# A nanobody against a putative pre-16S rRNA nuclease

The starting design was a nanobody (VHH) of 115 residues, modelled with a putative pre-16S rRNA nuclease from unclassified Candidatus Peregrinibacteria. It had no well-defined position on this target. Nothing described here was measured: all structures and effects on binding were computed.

Target, possibly one domain of the protein: MHIQRKERILALDPGSRQTGVAFFDPKVGFAIPLDTLQHSSSEECIRFILQILQERPVERLLVGMPYLPDGSKGEQARKTEQFIQMLQNTLSIPIEAFDERYSSFSTQSDPHAGAACALLSCWLEKEY

Starting nanobody: QVQLVESGGGLVQAGGSLRLSCAASGFTGEILVMAWYRQAPGKEREWVAAITLKGDETKYADSVKGRFTISRDNAKNTVYLQMNSLKPEDTAVYYCYVLADPDYWGQGTQVTVSA

Predicted complex (target, then binder):
């Protein structure tokens, strides 16, 4: 079965203190930057994500994975895996890691939300 | 109470211009996107253009690129659709759409382009 723009999707570009958030609704037809979350822990970040999901339920969560250029996992990628594990333990929706090496990002006024938007836009082009 | 008020529709000759507006009021949550859709008789409603509230990013359907421009008023939750070089195939009811929680549709405004 081919999913053609029927899912709402939230995308995350996680960082240690800031997480970029982007959103896709099929009625809009493209990814939008939603917010940049300011947090001091992964637990706090997840609480903010839960608040977003209560207002904007989605069928899929995407998380950017910062692989090294050779495809191996560095320190940042390992931290992201732990974050995804926490999300999986908290949420019942599918959570998909997306390789950030496949997305381009130009500097915007909000680089974290913009990075999440670029990630989501790239994913949509590949999957839709 | 949430309201979307569309205006600016009408009858125009091919090659002419119209400017649609949609004023949004009564929203308690954040508006993420304002957009225009259209529906011609016997056809499904189709997306035309959208603008994001942050960053003023715009997107257009291929059929209107270069002819239509979506914009918004910085001081108001109002979106505009400037429609230039109109063609008979642009004839439709144009609907304002607001992505918020929940999403909302306007009542529609008729645009008729005569040959």
């Amino acid at each position: 079965m081919h999913i053609q723009r029927k899912e709402r999707i939230l995308a995350l570009d996680p960082g240690s203190r800031q997480t970029g958030v982007a959103f896709f609704d099929p009625k809009v037809g493209f990814a939008i930057p939603l917010d940049t979350l300011q947090h001091s822990s992964s637990e706090e970040c997840i609480r903010f994500i839960l608040q977003i999901l209560q207002e904007r339920p989605v069928e899929r969560l995407l998380v950017g994975m910062p692989y090294l250029p050779d495809g191996s996992k560095g320190e940042q990628a390992r931290k992201t895996e732990q974050f995804i594990q926490m999300l999986q333990n908290t949420l019942s929706i599918p959570i998909e890691a997306f390789d950030e090496r496949y997305s381009s990002f130009s500097t915007q006024s909000d680089p974290h939300a913009g990075a999440a938007c670029a990630l989501l836009s790239c994913w949509l082009e590949k999957e839709y | 109470q949430v309201q979307l008020v569309e205006s600016g529709g009408g009858l125009v000759q091919a090659g002419g211009s119209l400017r649609l507006s949609c004023a949004a009021s009564g929203f308690t949550g954040e508006i993420l996107v304002m957009a225009w859709y259209r529906q011609a008789p016997g056809k499904e409603r189709e997306w035309v253009a959208a603008i994001t509230l942050k960053g003023d990013e715009t997107k257009y359907a291929d059929s209107v690129k270069g002819r239509f421009t979506i914009s918004r008023d910085n001081a108001k939750n109002t979106v505009y659709l400037q429609m230039n070089s109109l063609k008979p195939e642009d004839t439709a009811v144009y609907y304002c759409y607001v992505l918020a929680d929940p999403d909302y549709w306007g009542q529609g405004t008729q645009v008729t382009v005569s040959a």

Numbering runs sequentially along each chain and follows no antibody scheme. All mutations were in the nanobody, and each mutant was compared with the template, the best design up to that point.

## The three CDR loops

For L53F, in CDR2, the computed binding was essentially unaltered. Neither leucine nor the larger aromatic ring gave a reliable placement, and the starting design remained the template.

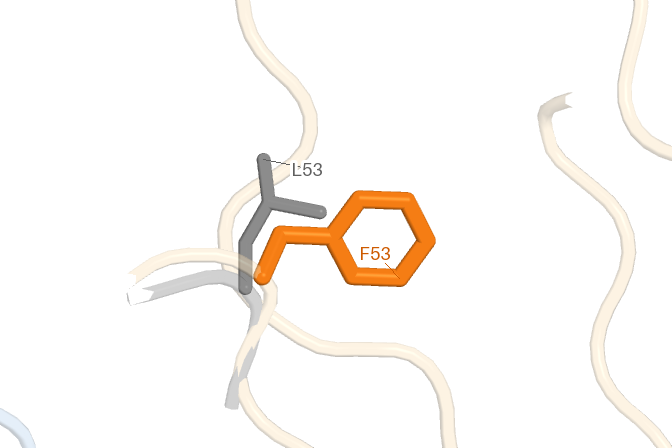
L53F, with no target residue near enough to draw; in close-ups the old side chain is gray, the new one orange and target residues blue. In every panel, a dashed line is a polar contact in that particular model; a bond that most other predictions lack is treated as absent in the text.

Our model suggested that L99R hindered recognition of the target. A hydrophobic CDR3 side chain became charged, but with neither complex well defined, no contact could explain the decline.

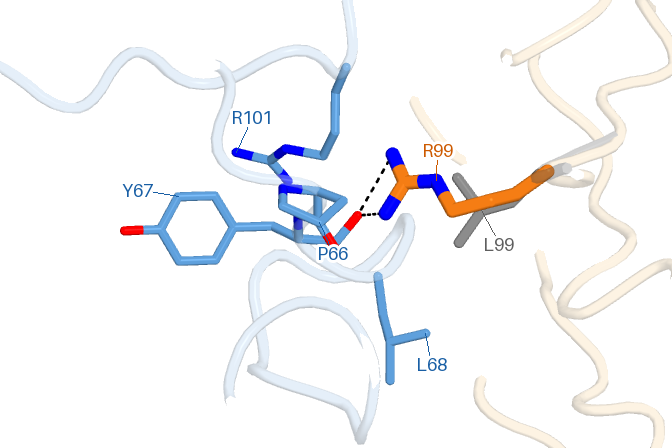
L99R with target Pro66, Tyr67, Leu68 and Arg101, the old binder superposed on the new pose.

With T52N/G55R/A100S, the predicted affinity fell. These polar substitutions in CDR2 and CDR3 left the placement uncertain.

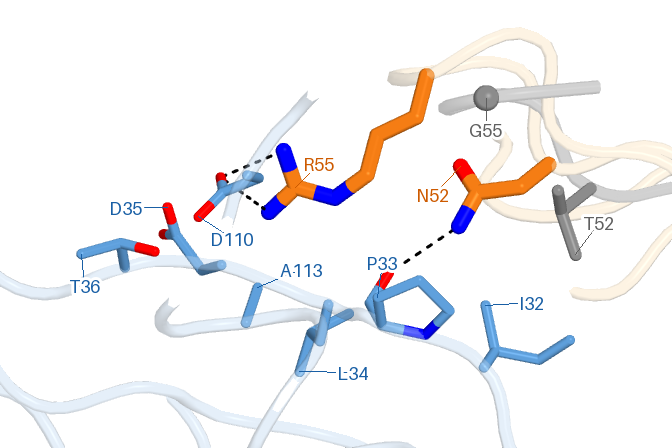
G55R and T52N with target residues including Ile32, Pro33 and Leu34.

L32Y/V33I/A100R/D103F was computed to bind more weakly. Larger side chains in CDR1 and CDR3 produced no dependable interface.

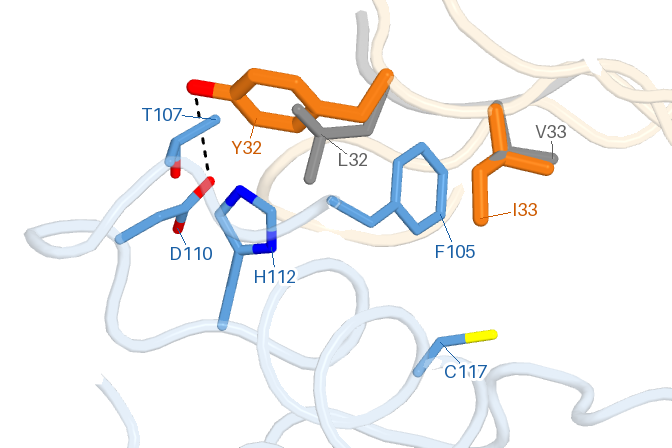
L32Y and V33I with target residues including Phe105, Thr107 and His112, the old binder superposed on the new pose.

Modelling suggested that G29S/T52N/L53Y impaired recognition. The added hydrogen-bonding groups in CDR1 and CDR2 did not settle the nanobody on any site.

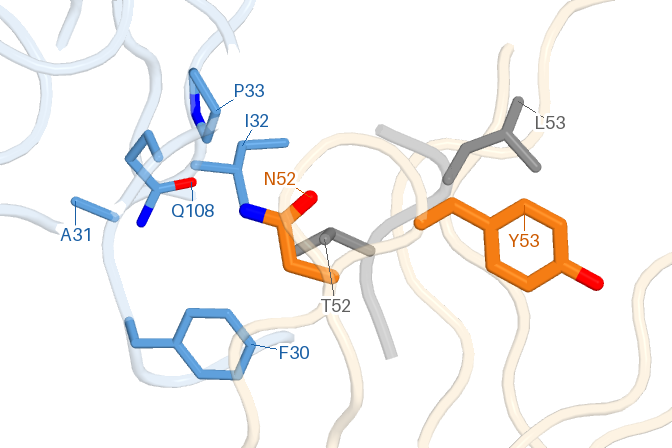
T52N and L53Y with target residues including Phe30, Ile32 and Pro33.

## The CDR2 side

With A50Q, the expected affinity dropped. A long polar side chain replaced a methyl group at the start of CDR2, and the orientation remained unresolved. The template was still the starting design.

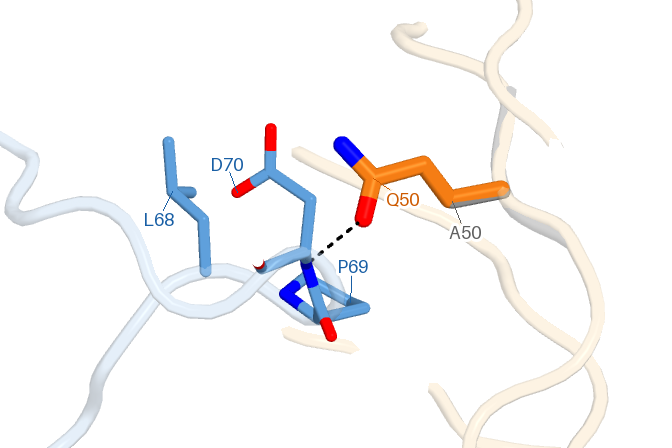
A50Q with target Leu68, Pro69 and Asp70, the old binder superposed on the new pose.

The calculation for E57M gave tighter binding. The nanobody now adopted a defined position, with Met57 of CDR2 lying against target Phe30 and Ile32. Burying a glutamate against such nonpolar groups would be costly, whereas flexible, hydrophobic methionine can mold itself to them, which probably explained the gain. This mutant became the template.

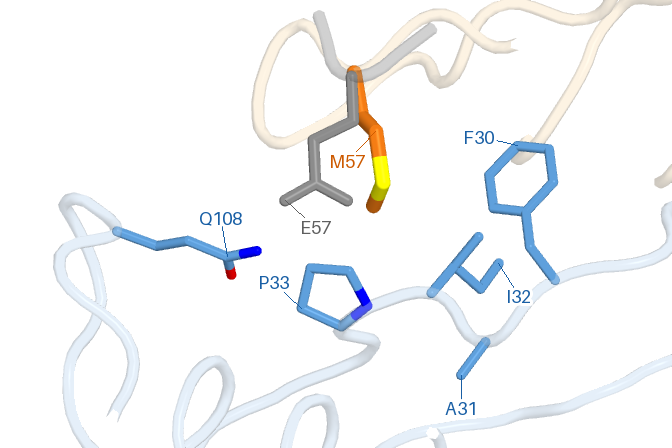
E57M with target residues including Phe30, Ile32 and Pro33.

Our model suggested that G55N had little effect on recognition. Gly55 had made no consistent contact, and asparagine only grazed target Pro33, Gln108 and Ser109. Nanobody Asp103 also lost its close approach to the like-charged target Asp25, without net benefit. The mutation was not kept.

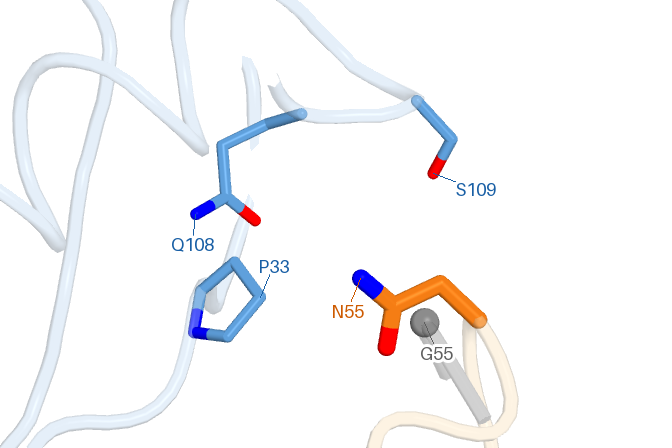
G55N with target Pro33, Gln108 and Ser109.

## CDR1 and the neighboring loops

With L32Q, the predicted affinity decreased. Leu32 of CDR1 had rested against target Ile32, Leu34 and Arg56, and the mutant could no longer be placed reliably. Glutamine is similar in size but polar, so this patch appeared to need a hydrophobic partner.

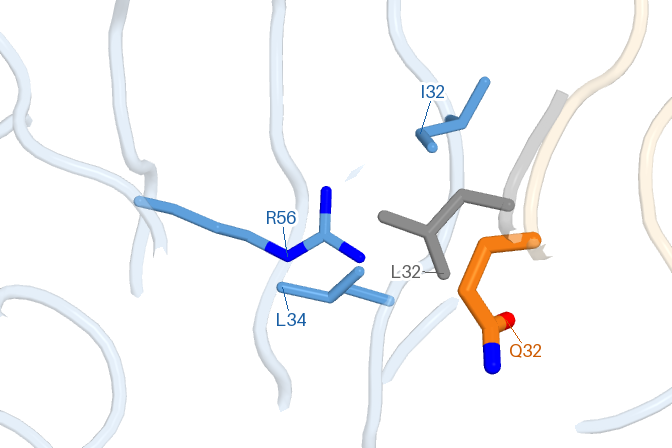
L32Q with target Ile32, Leu34 and Arg56.

Computed binding for L32F/A50M/Y97M/D101E was much weaker. The template had used Leu32 as above, Ala50 against target Phe30, Tyr97 against target Lys27 and Asp101 beside target Glu55. With all four altered, the defined binding mode vanished, and no single mutation could be blamed.

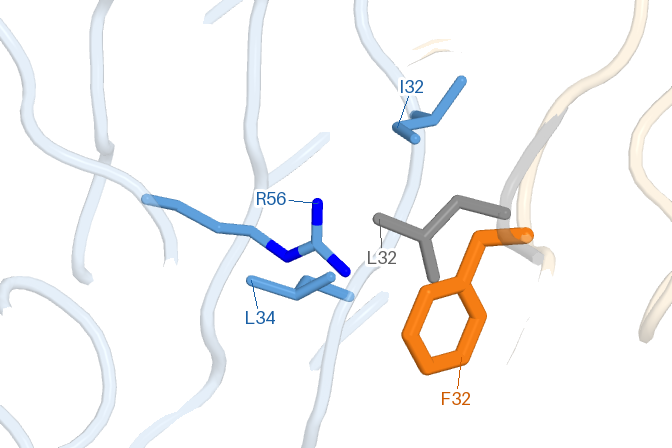
L32F with target Ile32, Leu34 and Arg56, the mutant superposed on the earlier design's pose.

The model suggested that V33A/G55N/D101N greatly enhanced recognition. In CDR3, Asp101 had placed a negative charge next to target Glu55. Neutral Asn101 kept that contact and added a hydrogen bond to the Glu55 backbone, so relief of repulsion was a plausible contributor.

The smaller Ala33 retained target Val28 but gave up target Ile32, nanobody Ala50 now reached Val28 too, and Asn55 again brushed the surface. Nanobody Leu32 lost its contact with target Ile32, and Asp103 its salt bridge to target Lys27. The three mutations could not be credited separately, and all entered the template.

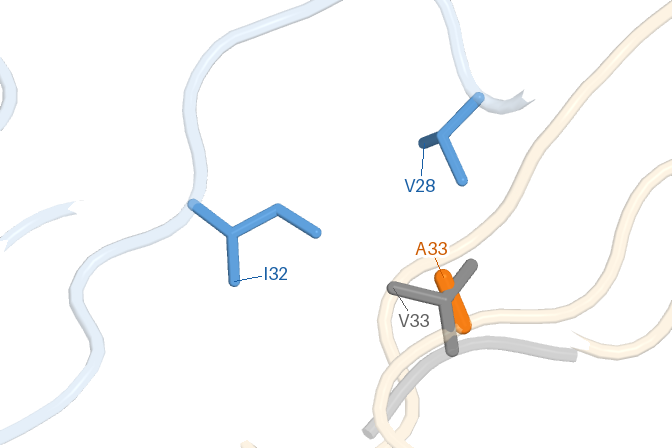
V33A with target Val28 and Ile32.

With T52L/K59N/A100R/N101H, the predicted affinity fell sharply. Leu52 added target Pro33 to the Phe30 and Ile32 contacts of Thr52, Asn59 still met target Phe30, and the salt bridge from Asp103 to target Lys27 returned. However, Arg100 lost alanine's light touch on target Arg56, while His101 lacked the backbone hydrogen bond and only skimmed target Gln54 and Glu55. The loosening of CDR3 may have outweighed the gains, and the template was unchanged.

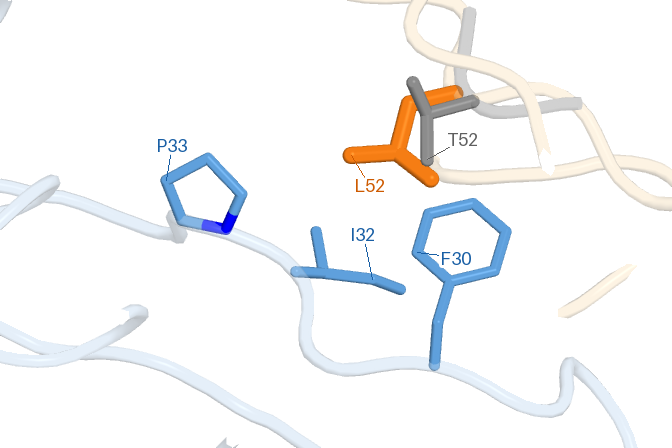
T52L with target Phe30, Ile32 and Pro33.

## The bases of the loops

A50L/T58I/Y97Q was computed to bind far more weakly, and it had no clear placement. Nanobody Ala50 had fitted against target Val28 and Phe30, Thr58 had grazed Phe30, and Tyr97 had lain against target Lys27. Crowding at position 50 and loss of the aromatic ring were both possible causes.

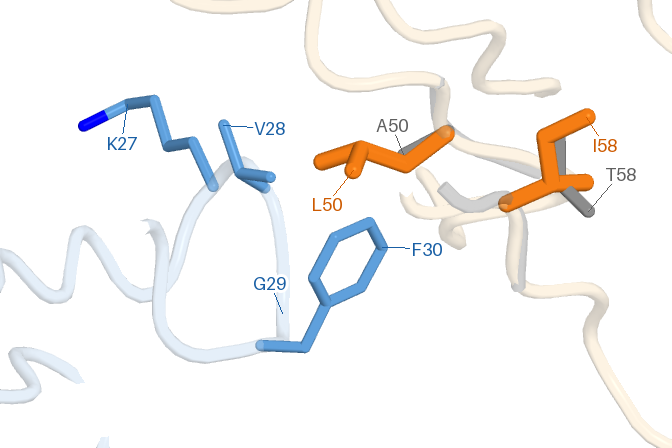
A50L and T58I with target Lys27, Val28, Gly29 and Phe30, the mutant superposed on the earlier design's pose.

Our model suggested that Y97T severely hindered recognition. The tyrosine ring in CDR3 had offered a broad face to target Lys27, which the short threonine scarcely reached. Nanobody Asp103 gained packing and a salt bridge with that lysine, and framework Tyr37 a hydrogen bond to the backbone of target Pro26, but these did not compensate. Packing by the ring therefore seemed more valuable than the new polar contacts.

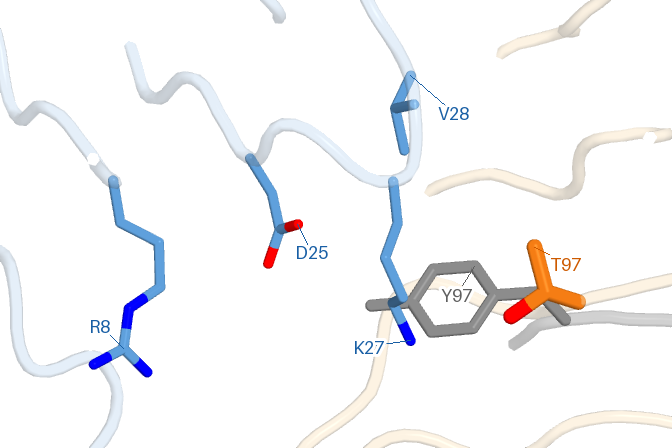
Y97T with target Arg8, Asp25, Lys27 and Val28.

With A50S/T58L/K59L/A100P, the expected affinity dropped steeply and the orientation became uncertain. Three of the replaced CDR2 residues had touched target Phe30, and Ala100 had brushed target Arg56. A hydroxyl against a nonpolar surface, a reshaped Phe30 contact or a proline constraining CDR3 could each have contributed.

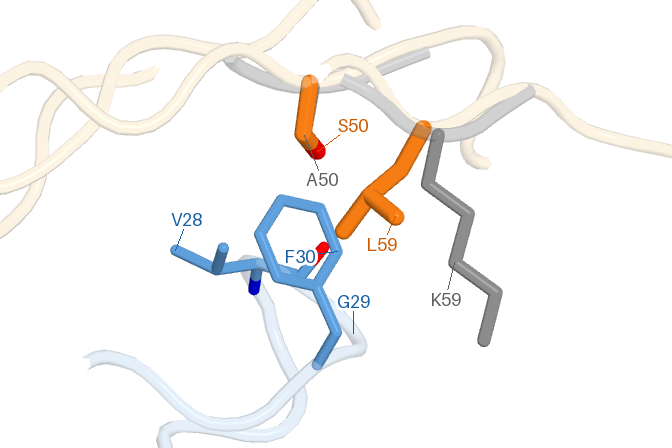
K59L and A50S with target Val28, Gly29 and Phe30, the mutant superposed on the earlier design's pose.

The calculation for A35Y/A50V/N101F/D103M gave much weaker binding, with no dependable complex. Two alanines grew, at position 35 near target Lys27 and at position 50 against target Val28 and Phe30. The mutations also removed the hydrogen-bonding amide of Asn101 and the carboxylate of Asp103, which had paired with target Arg8 despite lying near target Asp25. Crowding and lost polar contacts could not be told apart, and the template remained the V33A/G55N/E57M/D101N design.

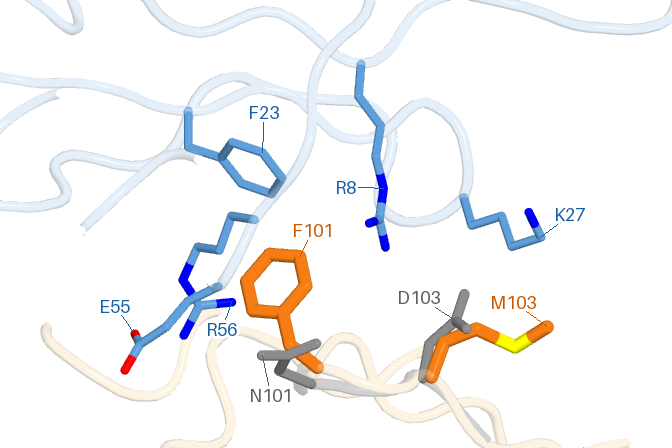
N101F and D103M with target residues including Arg8, Glu55 and Arg56, the mutant superposed on the earlier design's pose.

## The tips of CDR2 and CDR3

Modelling suggested that T52S/N55G/A100S/N101L enhanced recognition. Leu101 gave up the backbone hydrogen bond but lay against both target Glu55 and Arg56, whose side chains offer nonpolar stems beneath their charged tips. That hydrogen bond was thus dispensable in this setting. Ser100, like alanine, just brushed target Arg56.

In CDR2, Ser52 kept target Phe30 and released Ile32, and Gly55 grazed target Pro33. Nanobody Leu32 regained target Ile32, while Lys54 settled against target Pro33 and Leu34. This redistributed packing may have helped, though no mutation was isolated. The mutant became the template.

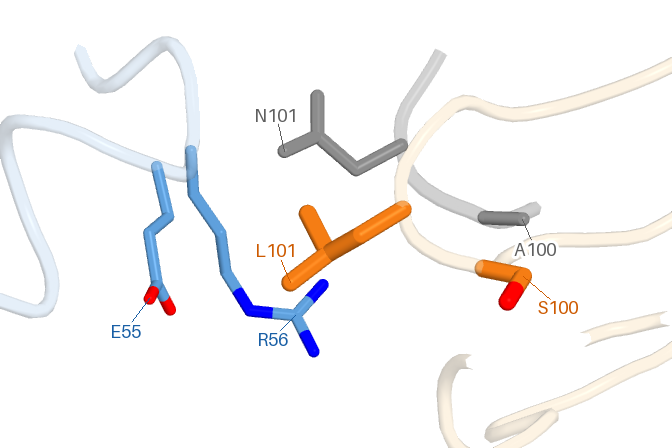
N101L and A100S with target Glu55 and Arg56.

With G55N on this template, the predicted affinity rose. Asparagine now packed against target Pro33, which glycine had only grazed, although nanobody Tyr97 lost a contact with target Val28. The same mutation had been neutral earlier, so its value apparently depended on the surrounding residues bringing CDR2 into position. It was retained.

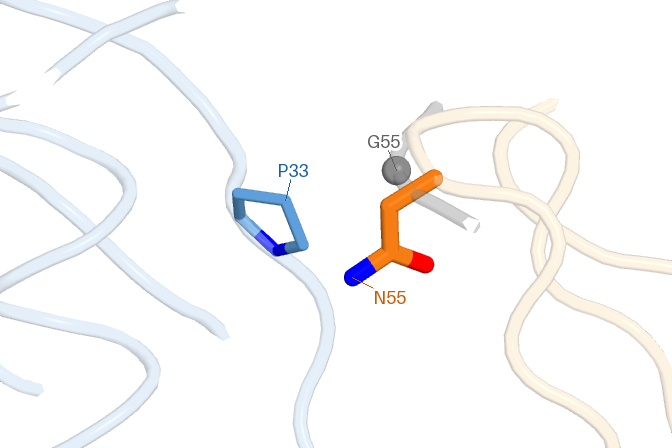
G55N with target Pro33.

## The interface as a whole

The best design carried V33A/T52S/G55N/E57M/A100S/D101L. It had a confidently modelled interface and was predicted to bind far better than the starting nanobody.

Final nanobody: QVQLVESGGGLVQAGGSLRLSCAASGFTGEILAMAWYRQAPGKEREWVAAISLKNDMTKYADSVKGRFTISRDNAKNTVYLQMNSLKPEDTAVYYCYVLSLPDYWGQGTQVTVSA

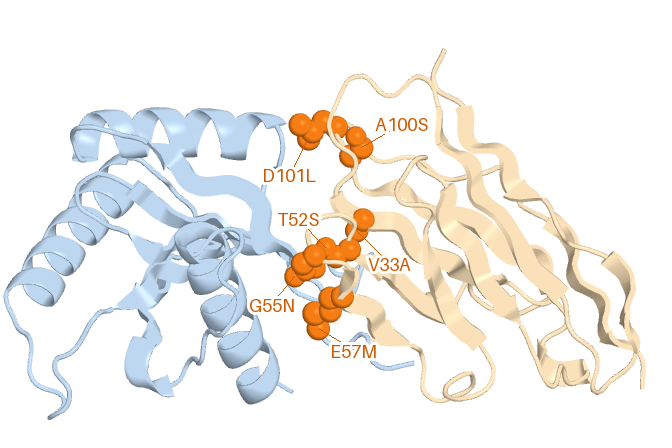
The final complex, with the target pale blue, the nanobody pale orange and side chains that differ from the start as orange spheres.

The predictions favored a largely nonpolar grip on the target's loop from Asp25 to Phe30 and the strand that follows. Nanobody Ala50, Ser52, Met57 and Lys59 surrounded target Phe30, with methionine preferred to glutamate at position 57. Ala33, Ala50 and Leu99 covered target Val28, and Asn55 met target Pro33. Hydrogen bonds from nanobody Tyr37, Trp47, Lys59 and Lys54 engaged the target backbone at Lys27, Val28, Gly29 and Leu34, respectively.

On the flanks, the predictions favored an aromatic ring at nanobody position 97, joining Tyr37 and Trp105 against target Lys27, and leucine at position 32 against target Leu34 and Arg56. Position 101 fared best as leucine beside target Glu55 and Arg56, though it was only ever changed in combination.

They argued against glutamine at position 32, a short side chain at 97 and, less directly, an acidic residue facing target Glu55. Every mutant that replaced Ala50 also fared worse, although most carried other mutations, so the predictions favored leaving that position small and nonpolar.